A nanobody against a Treponema DUF4406 protein, substitution by substitution

The starting design is a nanobody that sits across a loop and the adjoining helix of its target, a DUF4406 domain-containing protein from a Treponema species.

Target sequence: MKARVLYLSGAITNNPNYKIDFAVAYKKLTVAGYKVISPLDICDDGWDWNKCMRHCIEVLVTKCDAVAIIQSWYVSFGSELEMHIAEKLGMPVKTVEDWIEDWIKEGKENG

Starting nanobody: QVQLQESGGGLVQAGGSLRLSCAASGTSVSINAMGWYRQAPGKEREFVATIAVRGRTFYADSVKGRFTISRDNAKNTVYLQMNSLKPEDTAVYYCAVRLNDPSDTLYWGQGTQVTVSS

Numbering runs sequentially along each chain, without an antibody scheme. The nanobody's CDR2 lies along the target's helix at E80, M83, H84 and E87, while CDR3 covers the target's Y74 to F77 and reaches T13, N14 and W49. Framework residues Y37 and W108 rest on the target's W73. All structures and binding changes here come from computer prediction, with no laboratory measurement. The starting design is the current lead until another outranks it.

The first design is R56->H + Y59->I, both in CDR2. R56 forms a salt bridge with the target's E87 and hydrogen-bonds to its V93 backbone, while Y59 bonds to the target's Q71 through its own backbone. Predicted binding is reduced, and no reliable pose emerges. A shorter, mostly neutral histidine probably cannot keep the salt bridge, though either substitution could be responsible.

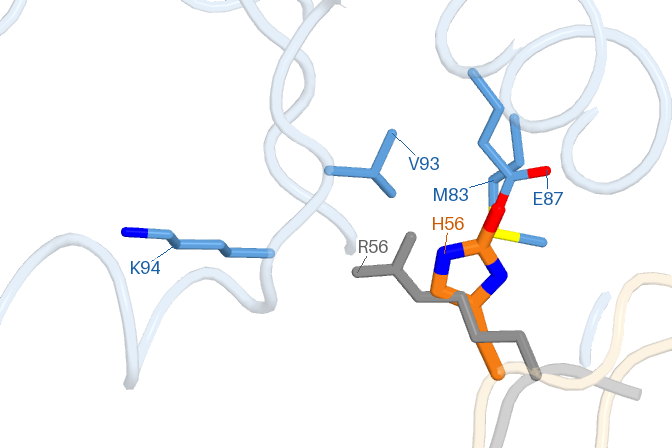
R56->H near the target's M83, E87, V93 and K94, with the old side chain gray, the new one orange and target residues blue. The close-ups each come from a single predicted structure, whose polar contacts are dashed; a bond that most other predictions lack is treated as absent in the text.

In A33->S + A52->F, the CDR1 alanine grazes the target's V75 and E80, and the CDR2 alanine grazes its E80 and M83. The predicted effect is positive, making this the current lead. F52 rests against all three target residues, while S33 only brushes E80. The ring may fill spare space, but framework contacts also shift, and neither substitution is tested alone.

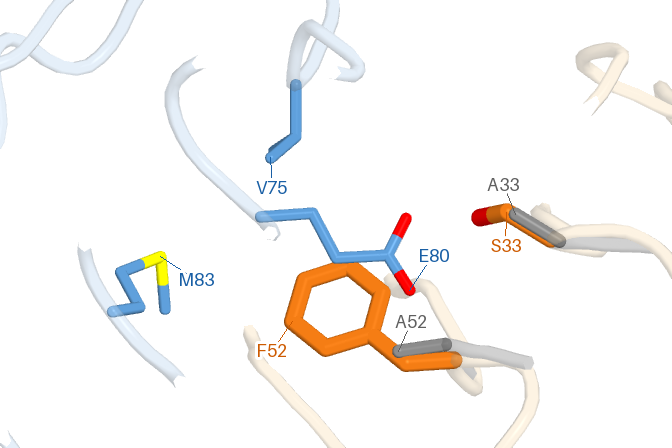
A52->F and A33->S by the target's V75, E80 and M83, with the old binder laid onto the new pose.

R56->F replaces the arginine paired with the target's E87. Predicted affinity falls sharply, and the binder cannot be placed with confidence. Both replacements tried at this position give up a long, positive side chain, which suggests that the salt bridge matters.

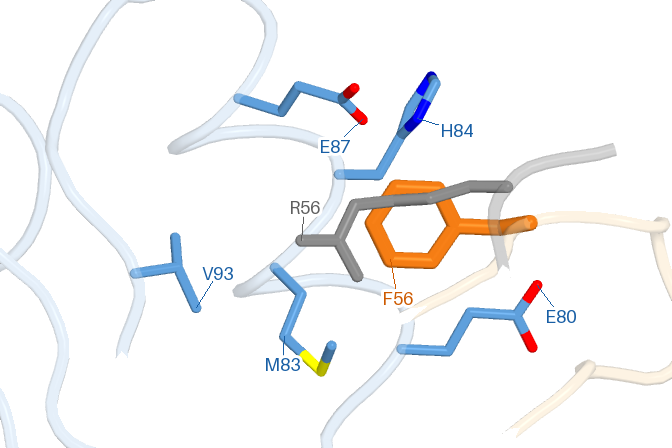
R56->F near the target's E80, M83, H84, E87 and V93.

R98->V changes a CDR3 arginine that bonds to the target's V75 and S76 backbone, touches F77 and pairs with E80. It is predicted to be harmful, leaving the pose uncertain. Valine can make none of those polar contacts, which may explain the loss in this lead.

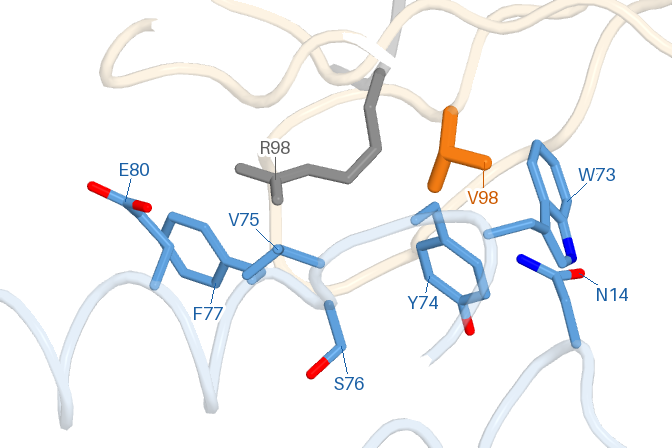
R98->V beside the target's N14, W73 to F77, and E80.

Next is D104->L in CDR3. The aspartate nestles against the target's T13, Y74 and S76 and hydrogen-bonds to N14, Y74 and the F77 backbone. The predicted effect is strongly negative, with no dependable pose. Leucine's side chain accepts no hydrogen bonds, so it would probably leave polar partners unsatisfied.

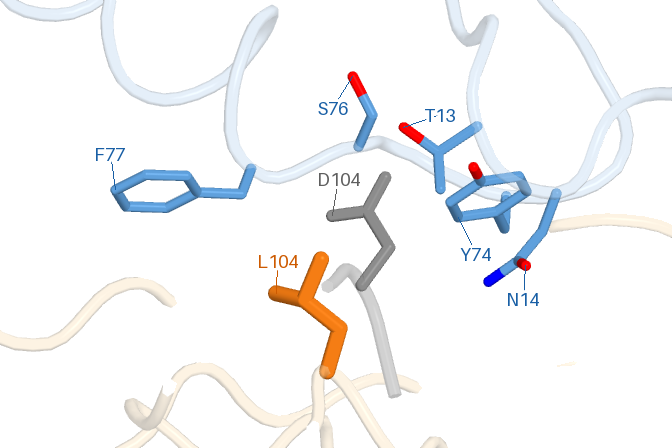
D104->L among the target's T13, N14, Y74, S76 and F77, with the variant laid onto the earlier design's pose.

F52->A + V53->I + S103->T removes the ring lying on the target's V75, E80 and M83, and alters residues that skim its E80 (V53) and its T13 and N14 (S103). Predicted binding is essentially unchanged, so the current lead stays. I53 gains a backbone bond to the target's E80, and R56 regains its bond to V93. These may offset the lost packing, or the ring may never have been essential.

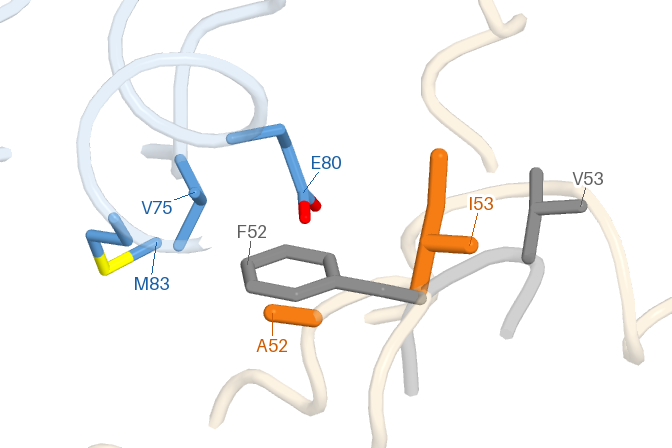
F52->A and V53->I near the target's V75, E80 and M83.

D104->Q alters the aspartate bonded to the target's N14, Y74 and F77. This is predicted to diminish binding greatly, and no convincing pose remains. Glutamine is polar but longer and uncharged. Taken with leucine, it suggests that the site needs a short carboxylate.

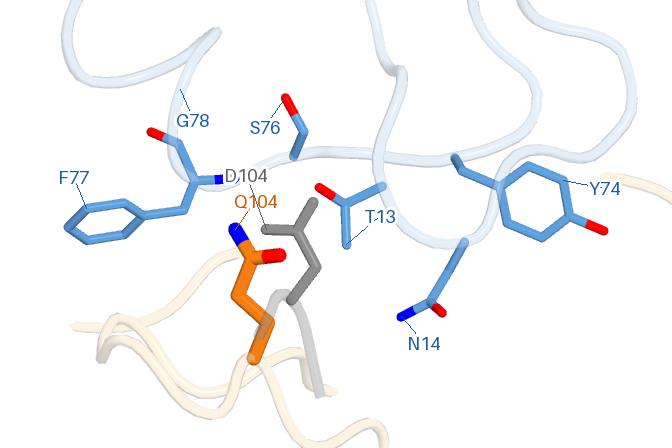
D104->Q among the target's T13, N14, Y74, S76, F77 and G78.

P102->S changes the CDR3 proline lying against the target's W49 and F77. Predicted affinity falls. Serine keeps the W49 contact but loses F77. Proline's nonpolar ring probably suits these aromatics better, and may also stiffen the loop.

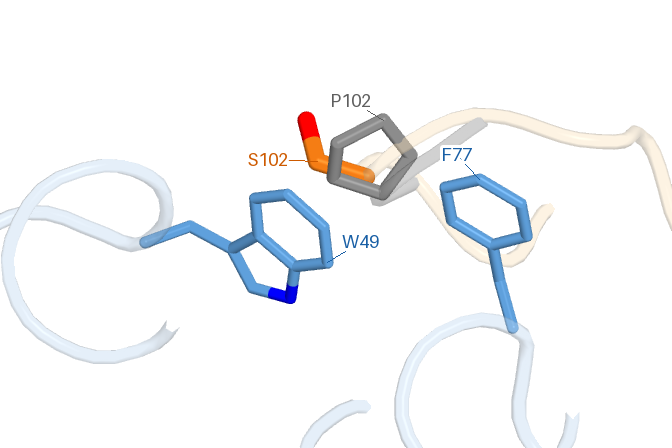
P102->S against the target's W49 and F77.

D101->Y enlarges a CDR3 residue that only grazes the target's F77. Predicted binding is greatly reduced, with no trustworthy pose. So slight a contact does not explain this; the aspartate may help shape the loop.

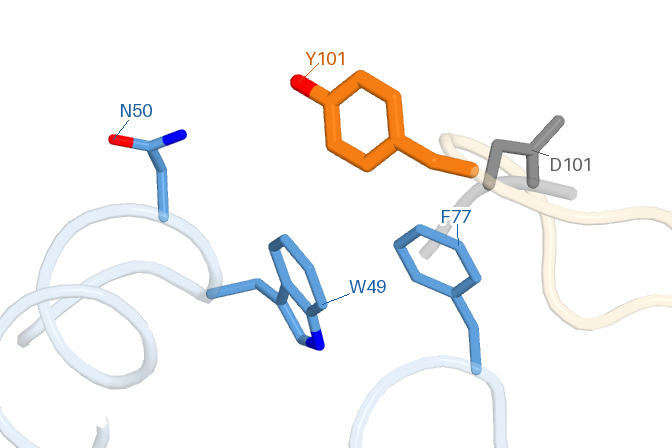
D101->Y near the target's W49, N50 and F77.

F52->A + R98->V + L106->V shrinks three side chains. F52 covers the target's V75, E80 and M83, R98 engages its V75 to F77 and E80, and CDR3's L106 lies on its W73 and Y74. Predicted binding is improved, and this becomes the current lead. A52 now touches the target's V75, V98 its Y74 and V106 its W73, while Y37 recovers a bond to the W73 backbone. Since R98->V alone is predicted to be harmful, the gain seems to depend on the combination, perhaps because smaller side chains together let the target's loop settle differently.

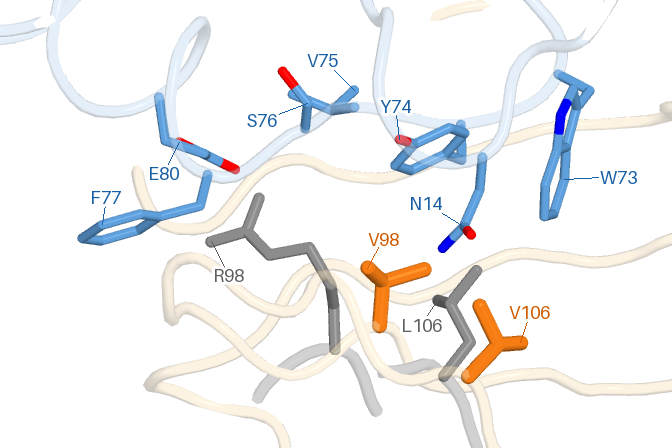
R98->V and L106->V beside the target's N14, W73 to F77, and E80.

Y59->A trims a residue whose backbone bonds to the target's Q71. It is predicted to be harmless, though no gain. The bond survives, as it needs no particular side chain, and S33 picks up a bond to the target's V75 backbone.

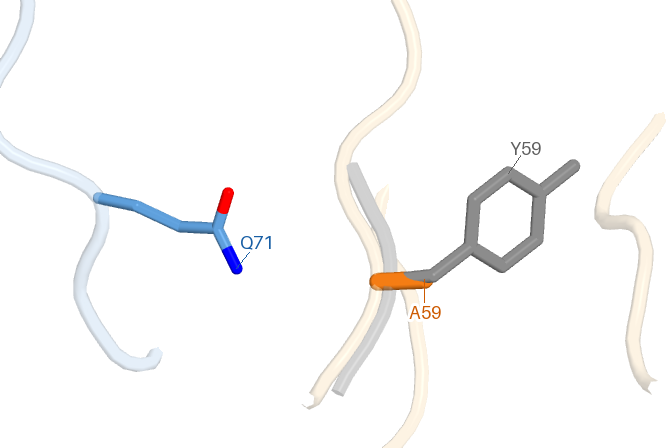
Y59->A next to the target's Q71.

In S33->N + V53->L, the serine lightly touches the target's V75 and E80, and the valine contacts E80 and bonds to it through its backbone. The predicted effect is negative. N33 bonds to the target's V75 backbone, but L53 loses the bond to E80. That loss may outweigh the gain, although the two substitutions are not separated.

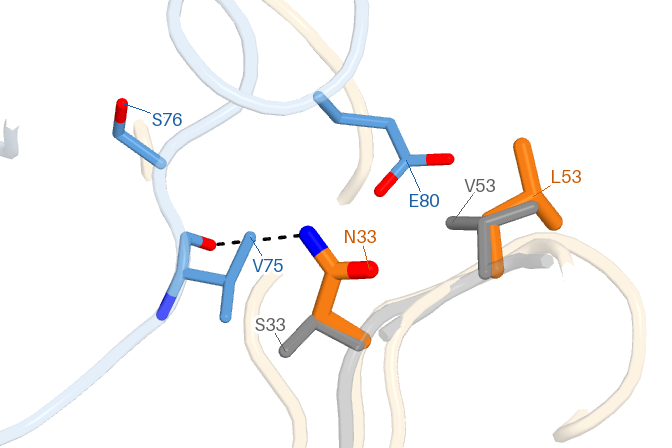
S33->N and V53->L near the target's V75, S76 and E80.

V53->D + P102->I alters the valine on the target's E80 and the proline on its W49 and F77. Predicted affinity drops steeply, and the pose is unresolved. Aspartate could repel E80, and isoleucine lacks proline's backbone constraint; either might be enough.

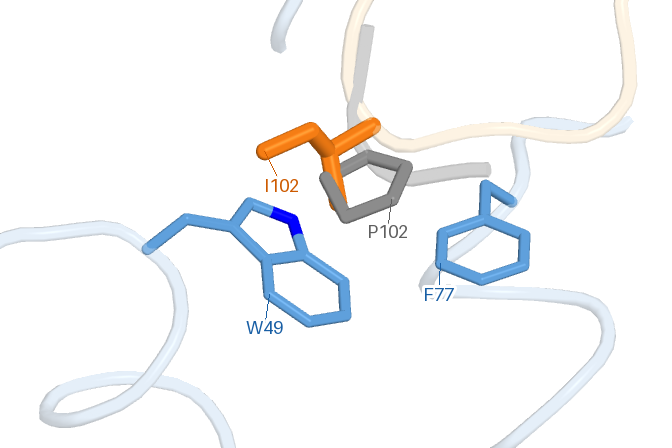
P102->I by the target's W49 and F77.

V53->I + Y59->A changes the residues whose backbones bond to the target's E80 and Q71. The predicted effect is neutral. I53 keeps its bond and packing, while A59 now only brushes Q71. Isoleucine branches next to the backbone as valine does, which may preserve the local geometry.

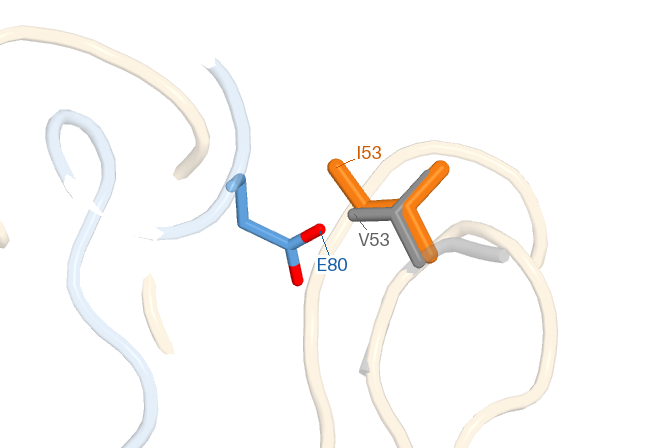
V53->I beside the target's E80.

S33->M + T50->A replaces two light contacts, S33 with the target's V75 and E80, and CDR2's T50 with its W73 to V75. The pair is predicted to be very harmful, and no credible pose is found. Methionine may crowd the target's loop, but the loss of threonine could also contribute.

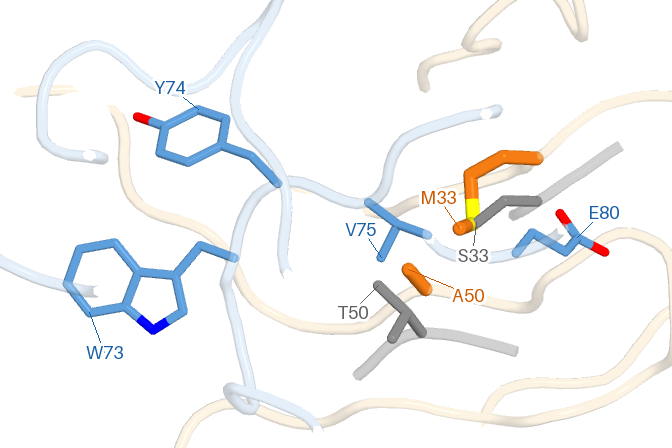
S33->M and T50->A near the target's W73, Y74, V75 and E80.

A52->N + P102->D puts polar groups where alanine meets the target's V75 and proline meets its W49 and F77. Predicted binding is much reduced, without a settled pose. Both contacts are nonpolar, so burying an amide or a charge is probably costly.

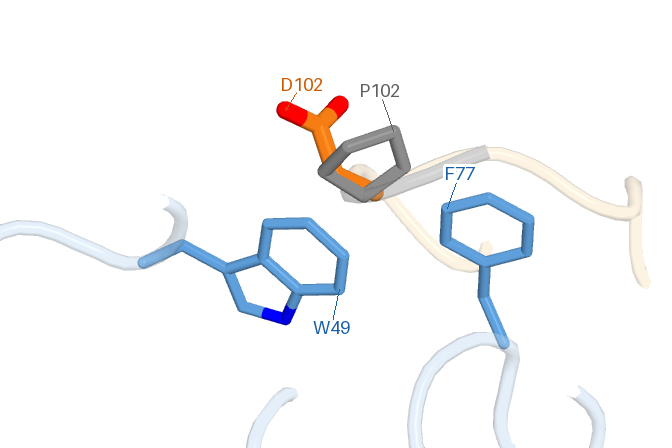
P102->D by the target's W49 and F77.

V29->I + Y59->A + S103->T involves a CDR1 valine with no lasting target contact, the tyrosine bonded to the target's Q71, and the serine skimming its T13 and N14. Predicted affinity holds level. Contacts at these positions stay the same, suggesting that all three tolerate these substitutions.

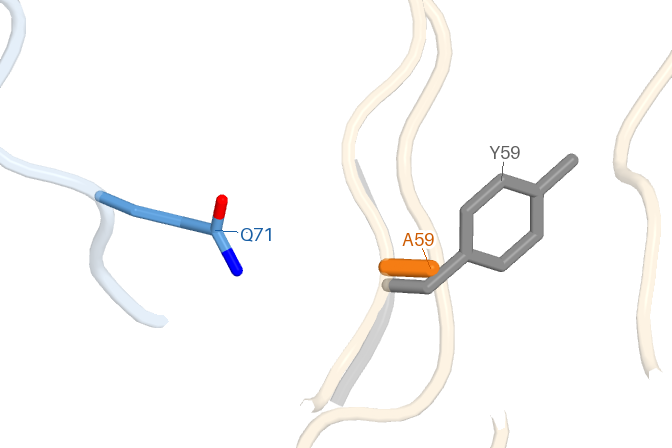
Y59->A alongside the target's Q71.

R54->P + N100->I + D101->N changes a CDR2 arginine bonded to the target's H84, an asparagine resting on its F77, and the aspartate grazing F77. The predicted effect is heavily negative, and the placement is unreliable. Proline could distort CDR2, or the other substitutions could unsettle CDR3; the causes cannot be separated.

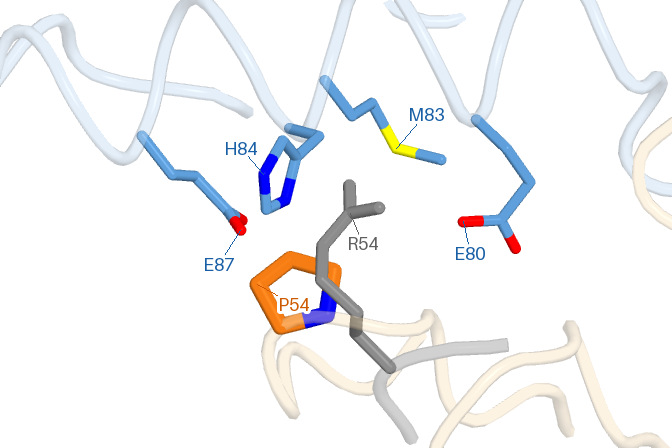
R54->P near the target's E80, M83, H84 and E87.

R54->N changes only the arginine that lies on and bonds to the target's H84. It is predicted to boost binding and becomes the current lead. N54 bonds to the target's E87 instead. A short, neutral amide may fit better here, especially as R54 sits near the target's positive K88 in the starting design. S33 also bonds to the target's V75 backbone, but that bond appears in designs with no predicted gain too.

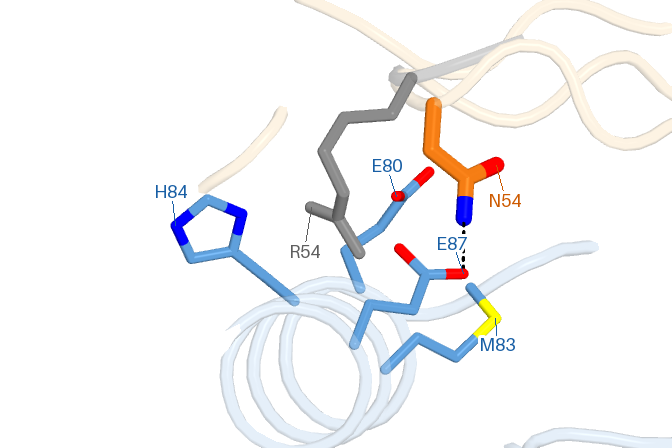
R54->N near the target's E80, M83, H84 and E87.

This design is the best overall, carrying A33->S + R54->N + R98->V + L106->V. Its predicted binding is far better than the start's, although the modelled interface is only moderately confident.

Final nanobody: QVQLQESGGGLVQAGGSLRLSCAASGTSVSINSMGWYRQAPGKEREFVATIAVNGRTFYADSVKGRFTISRDNAKNTVYLQMNSLKPEDTAVYYCAVVLNDPSDTVYWGQGTQVTVSS

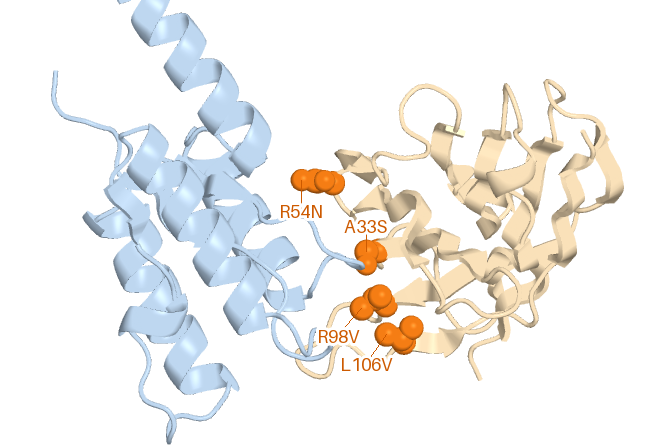
The final complex, with the target pale blue, the binder pale orange and side chains that differ from the start as orange spheres.

The predictions favor a binder that keeps aspartate at 104 for the polar site around the target's Y74 and F77 backbone, arginine at 56 for its E87, and proline at 102 for its W49 and F77. They also favor asparagine at 54 and valine or isoleucine at 53 along the target's helix. The target's W73 to V75 stretch takes nonpolar partners, including the binder's Y37, F47, F58 and W108, which are never varied. Valines at 98 and 106 are favored as a set with alanine at 52, while positions 29, 59 and 103 have some latitude. The predictions argue against replacing the binder's R56, P102 or D104, or putting a bulky ring at 101. Less certainly, because the evidence comes from combined substitutions, they disfavor larger residues at 33, a polar residue at 52 and a negative charge facing the target's E80.